Nanobody replacements against an Artemia franciscana PIN domain-containing protein

An aspartate in a loop, just ahead of a hydrophobic strand, is the most distinctive residue of this site on the PIN domain-containing protein from Artemia franciscana.

Target sequence: MDLLALDIVFDTNILLKHHLQGLWKLREMAERTVVKMTFLIPQIVLTELHHFSDPELEVFARKARKYIQVLENKGTGLVIETPQDAEQANSLFESKLNDDEILKCCLLMKQRGKDVVLFSDDHMLLIKARIYSLKAFQRRTLP

Starting nanobody: QVQLQESGGGLVQAGGSLRLSCAASGNPDDFYIAGWYRQAPGKEREFVAAITWDGRTNYADSVKGRFTISRDNAKNTVYLQMNSLKPEDTAVYYCASLFKGYWGQGTQVTVSS

Backbone model:
Amino acid sequence: MDLLALDIVFDTNILLKHHLQGLWKLREMAERTVVKMTFLIPQIVLTELHHFSDPELEVFARKARKYIQVLENKGTGLVIETPQDAEQANSLFESKLNDDEILKCCLLMKQRGKDVVLFSDDHMLLIKARIYSLKAFQRRTLP
Amino acid sequence: QVQLQESGGGLVQAGGSLRLSCAASGNPDDFYIAGWYRQAPGKEREFVAAITWDGRTNYADSVKGRFTISRDNAKNTVYLQMNSLKPEDTAVYYCASLFKGYWGQGTQVTVSS
């Protein structure tokens, strides 16, 4: 059987609000198919989740970090980008922008033959993703 | 909002064929990854077939070689061609938009022996 394997990357804003339920539903649907979904958390997204100064956003960031820990503790279905991979991804092109670090994470995995899907509400990141032929969806396409 | 509408179910004799359709009425990306599932009375819903945006397909072992999933992106529609039907294929068949988590209402397929 040819298993469809997807790396799913969420930018930070997707993880901040009601997307915990969407993340759970996406995994639940995947486990009812022969589709294997791995949630890949870029280093920059993890960094951003730890550095919100707005108290309201920090509440949501803390919830997102806790959910990532729960999924990581399950030992399957979620992978955090390694520092070595982040370094290699950052060499793909010059940019210090956080959005470009997310894009580079996706592009390295695509270069390695993975099917990668990006979820983001950032209009410019979605445009950049499409320029590089990376499949990307807005938050509204999650349940 | 996405609405998924299945059609094409019915009663057929063993060895016969049916073609199911599932039309989505929303965003053109509604079927980024689409699937068909089925549920027989007293059983859990089980996977039948899936198709990706770029046409890659996957099938449950019980239907390989008999069923074919396909898509028409211009019509935002996904199809399941079911050949060589067996009584054990009797079930309610549901289409799904897997990334959006939406299910159709289901269409009954009954295969008489």

All structures are computed, and the binding changes reflect how a model judges each predicted interface, with nothing measured. Numbering is sequential along each chain and follows no antibody scheme. Each mutant is built on the best design so far, the template, and compared with it.

1. Y32->Q changes CDR1 of the starting nanobody, which has no reliable placement on the target. The replacement is predicted to weaken binding. The mutant cannot be placed either, so no contacts explain the loss.

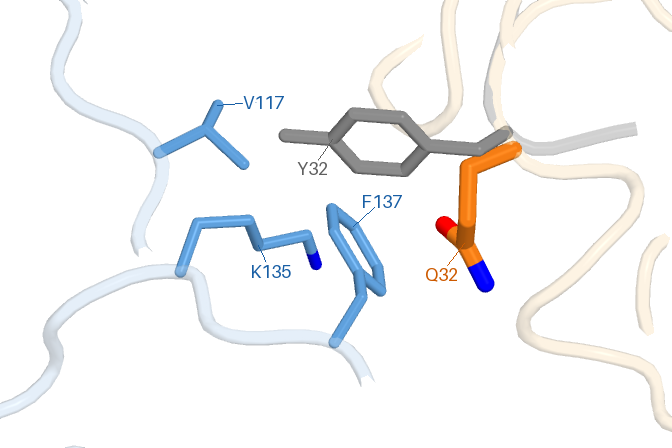
Y32->Q, with the old side chain in gray, the new one in orange and target V117, K135 and F137 in blue. Each close-up shows one of several predicted models, with close polar atoms joined by dashes; the description keeps to bonds found in a majority of the models.

2. S97->M lengthens a CDR3 side chain with no known partners. It is predicted to be neutral. The pose stays uncertain, and the starting design remains the template.

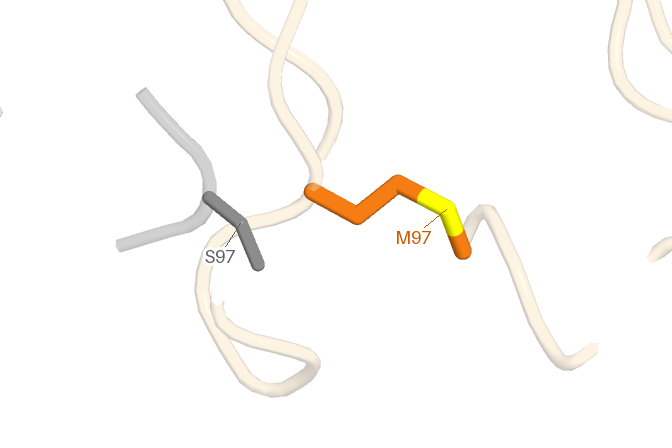
S97->M, with no target residue near enough to draw.

3. W53->Y and N58->M alter two CDR2 residues whose contacts are likewise unknown. This mutant ranks lower. It has no dependable pose, and neither replacement can be singled out.

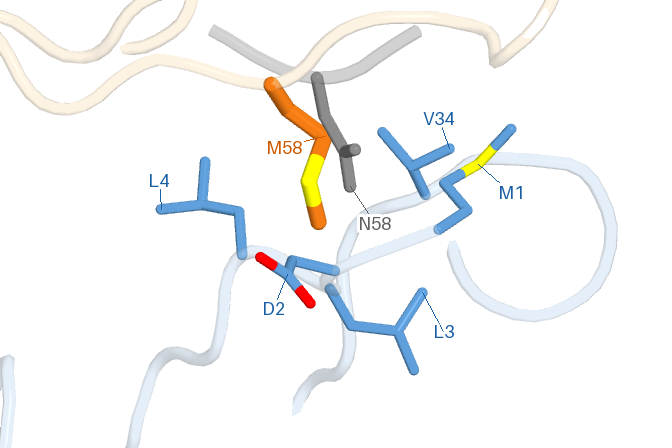
N58->M beside target M1, D2, L3, L4 and V34.

4. T52->S and N58->V also change CDR2 of the unplaced template. Together they are predicted to stabilize the complex, and the mutant becomes the template. A defined pose appears, with binder V58 resting against target D2, L3, L4 and V34, and binder S52 grazing target L4 and D115. A compact hydrophobic side chain plausibly suits this mostly nonpolar patch better than an amide, though the two replacements share the credit.

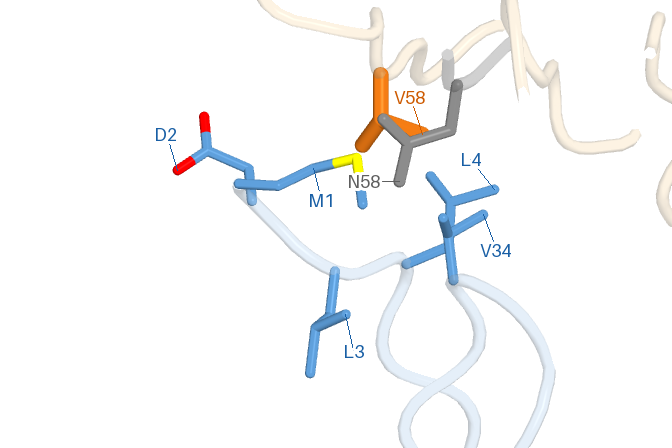
N58->V with target M1, D2, L3, L4 and V34.

5. R56->K replaces a CDR2 arginine that lies against target D115, forms a salt bridge with it and hydrogen-bonds to the backbone of target A5. Predicted binding is about the same, so the template stays. The lysine only brushes target L4, G113 and D115, and binder F99 leaves target T141. A new salt bridge from binder D29 to target K135 may compensate.

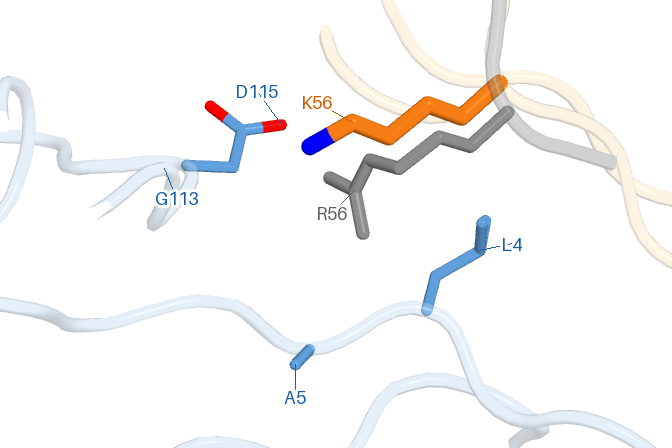
R56->K among target L4, A5, G113 and D115.

6. R56->S shortens that same residue, while F99->W enlarges a CDR3 ring seated against target L6, M37, F119, F137 and T141. The pair is predicted to be deleterious. The pose becomes uncertain, perhaps because the indole is too bulky or the serine too short.

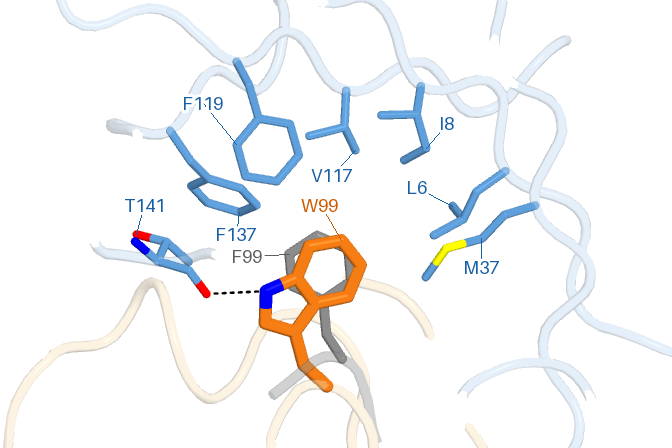
F99->W with target L6, I8, M37, V117, F119, F137 and T141.

7. K100->R changes a CDR3 lysine that contacts target T141 and hydrogen-bonds to the backbone of target R140. The mutant ranks about level and is not kept. Arginine adds a hydrogen bond to the target T141 backbone, and binder F99 reaches target L26, but these additions bring no evident benefit.

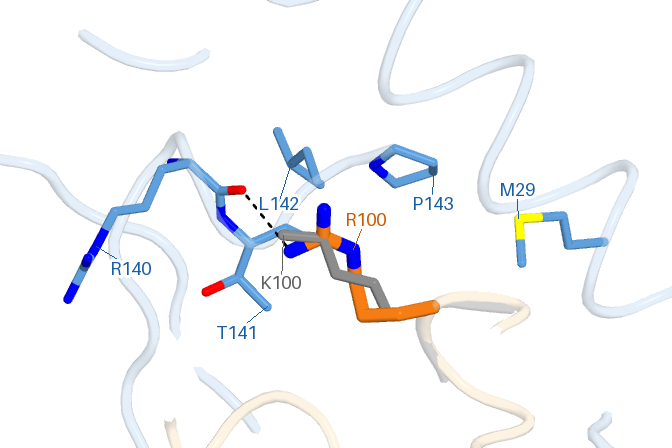
K100->R near target M29, R140, T141, L142 and P143.

8. D54->S replaces a CDR2 aspartate lying close to target D115. This is predicted to strengthen binding and is carried forward. Binder S54 and S52 now both hydrogen-bond to target D115, and binder F99 meets target L26. Meanwhile, binder Y32 lets go of target D115, and binder R56 loses its bond to target A5. The likeliest reason for the gain is relief of repulsion between two carboxylates.

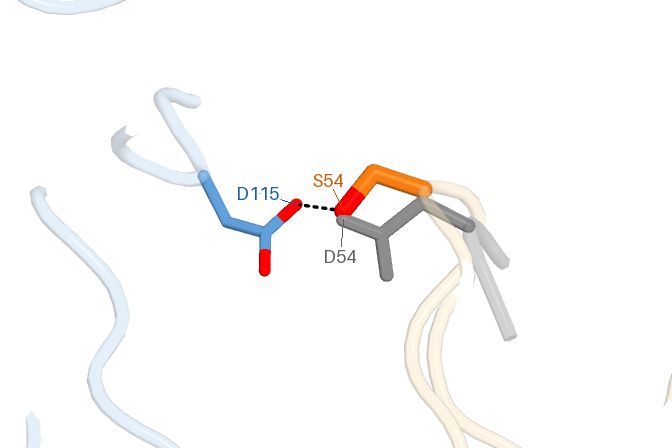
D54->S next to target D115.

9. S52->R replaces a serine hydrogen-bonded to target D115, and V58->N replaces the valine on target D2, L3, L4 and V34. The combination is predicted to be neutral, leaving the template unchanged. Binder R52 lies along target L4 and forms a salt bridge with target D115, while binder N58 retains only target L4. Elsewhere, hydrogen bonds form to target T33, V34 and T141, but binder W53 leaves target K135 and binder S54 loses its bond to target D115. The arginine may be offsetting a cost at position 58.

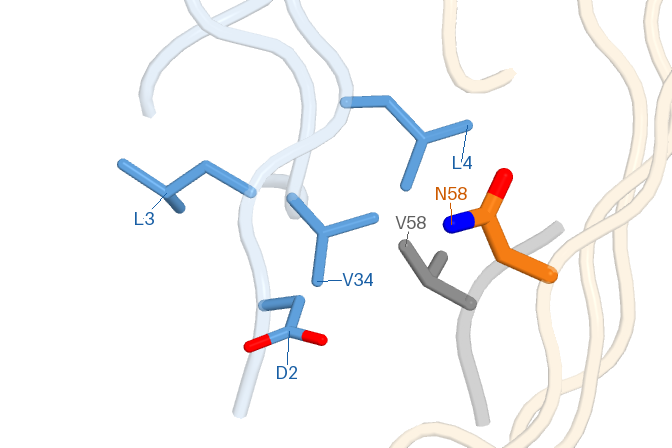
V58->N with target D2, L3, L4 and V34.

10. D29->S changes a CDR1 residue resting on target F137, and L98->G removes a CDR3 side chain that skims target M29, T33 and V34. These replacements are expected to hurt. Binder S29 still meets target F137, and binder R56 settles against target D115, but binder G98 has no lasting contact. Glycine may loosen the loop, although the serine could also contribute.

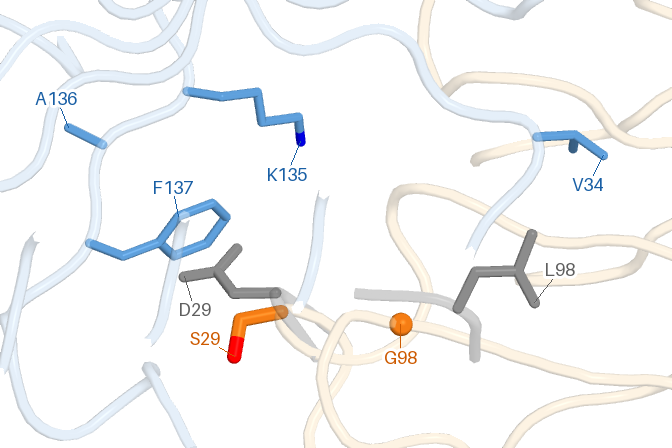
D29->S and L98->G with target V34, K135, A136 and F137.

11. V58->N again replaces the valine on target D2, L3, L4 and V34, now with K100->R at a lysine that has no persistent contact in this template. The mutant is predicted to destabilize the complex severely. It can no longer be placed reliably. Since K100->R is neutral on an earlier template, suspicion falls on losing the valine, this time without binder R52 to compensate.

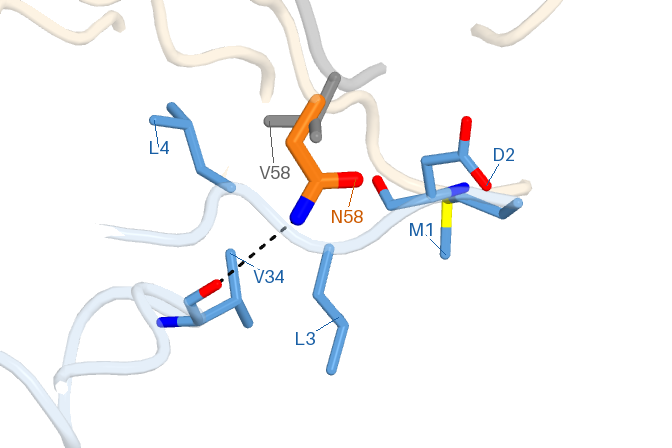
V58->N beside target M1, D2, L3, L4 and V34.

12. I33->W enlarges a CDR1 residue in light contact with target L4, L6 and V35. It ranks far lower. The defined pose disappears, probably because the indole cannot fit there. Light contact need not mean spare room.

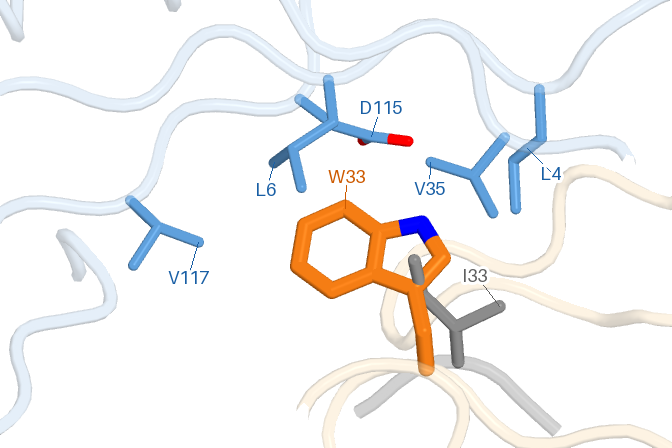
I33->W among target L4, L6, V35, D115 and V117.

13. I51->N and T57->I change two CDR2 residues that only graze target L4. The pair is predicted to weaken binding. Both new residues keep that marginal contact, but binder V58 slips off target L3 and V34, suggesting an indirect effect through the shape of CDR2.

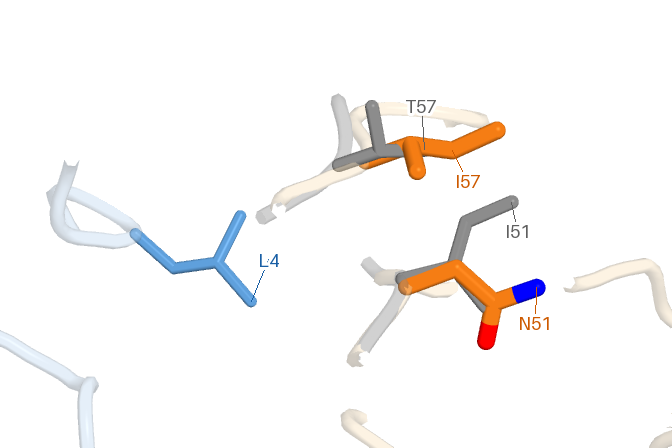
I51->N and T57->I near target L4.

14. D29->F replaces the CDR1 aspartate lying against target F137. It is predicted to be beneficial and enters the template. The ring reaches target I8, L26, V117, F119 and F137. Binder P28 also meets target F137, and binder Y32 regains its packing and hydrogen bond with target D115. An aromatic ring probably covers this hydrophobic surface as a short polar side chain cannot.

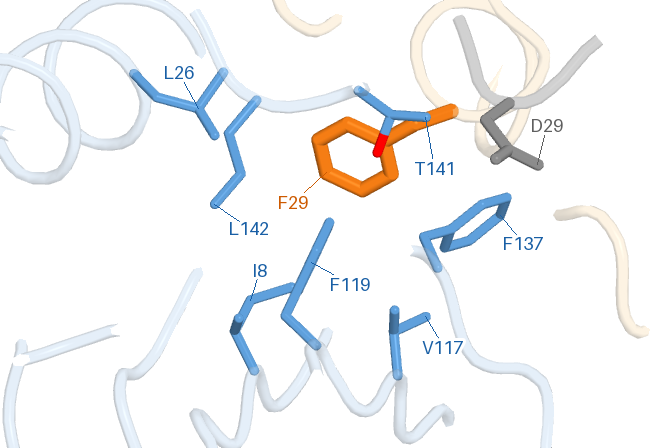
D29->F, with the old binder laid onto the new pose, among target I8, L26, V117, F119, F137, T141 and L142.

15. S54->I replaces a serine hydrogen-bonded to target D115, and T57->D replaces a threonine just touching target L4. Together they are expected to help, and both are kept. Binder I54 leans on target D115, while binder D57 remains peripheral. Binder F99 gains target A30 and loses L6, and binder K100 bonds to the target T141 backbone. Binder F29 and I33 lose packing on target I8 and L4, respectively. These mixed shifts do not clearly explain the gain, but a hydrogen bond from position 54 appears dispensable.

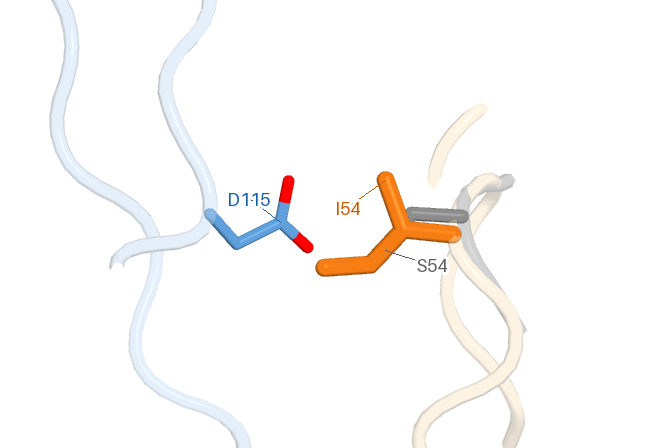
S54->I beside target D115.

16. F99->L changes the CDR3 ring now lying on target L26, A30 and M37. The mutant ranks higher and becomes the template. Leucine sits instead on target strand residues L6 and V35. The smaller hydrophobic side chain may fit more easily now that binder F29 occupies the neighboring surface.

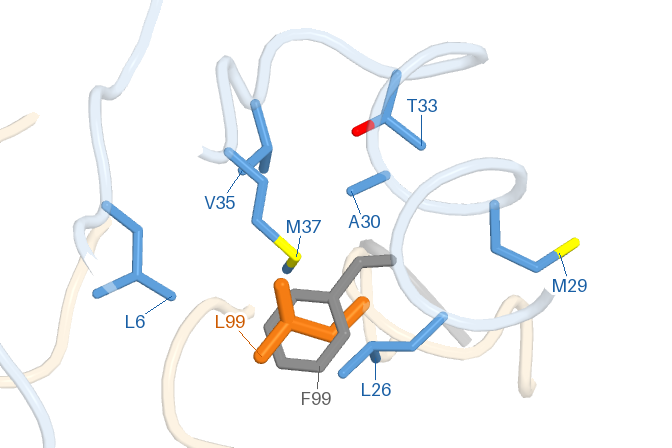
F99->L with target L6, L26, M29, A30, T33, V35 and M37.

The best design is mutant 16, which ranks far higher than the start and differs from it by D29->F, T52->S, D54->I, T57->D, N58->V and F99->L. Its interface is predicted with confidence.

Final nanobody: QVQLQESGGGLVQAGGSLRLSCAASGNPFDFYIAGWYRQAPGKEREFVAAISWIGRDVYADSVKGRFTISRDNAKNTVYLQMNSLKPEDTAVYYCASLLKGYWGQGTQVTVSS

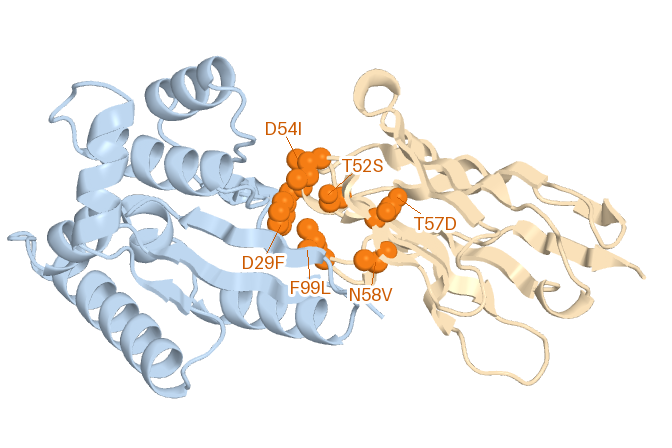
The whole final complex, with the target in pale blue, the binder in pale orange and side chains that differ from the start as orange spheres.

The predictions favor a binder that covers this target's hydrophobic strands with well-sized nonpolar side chains. That means an aromatic ring at position 29 against target L26, F119 and F137, aliphatic residues at 33 and 99 over target L6 and V35, and valine at 58 against the target's N-terminus and V34. Around target D115, they favor hydrogen-bond donors at binder positions 32 and 52 and an uncharged residue at 54. At the rim, binder N27 and K100 bond to the target T141 backbone, and binder R56 to that of target G113. The predictions argue against an acid at 54, tryptophan at 33 and an uncompensated asparagine at 58. Glycine at 98, asparagine at 51 and tryptophan at 99 also look unpromising, though each is tested only alongside another replacement.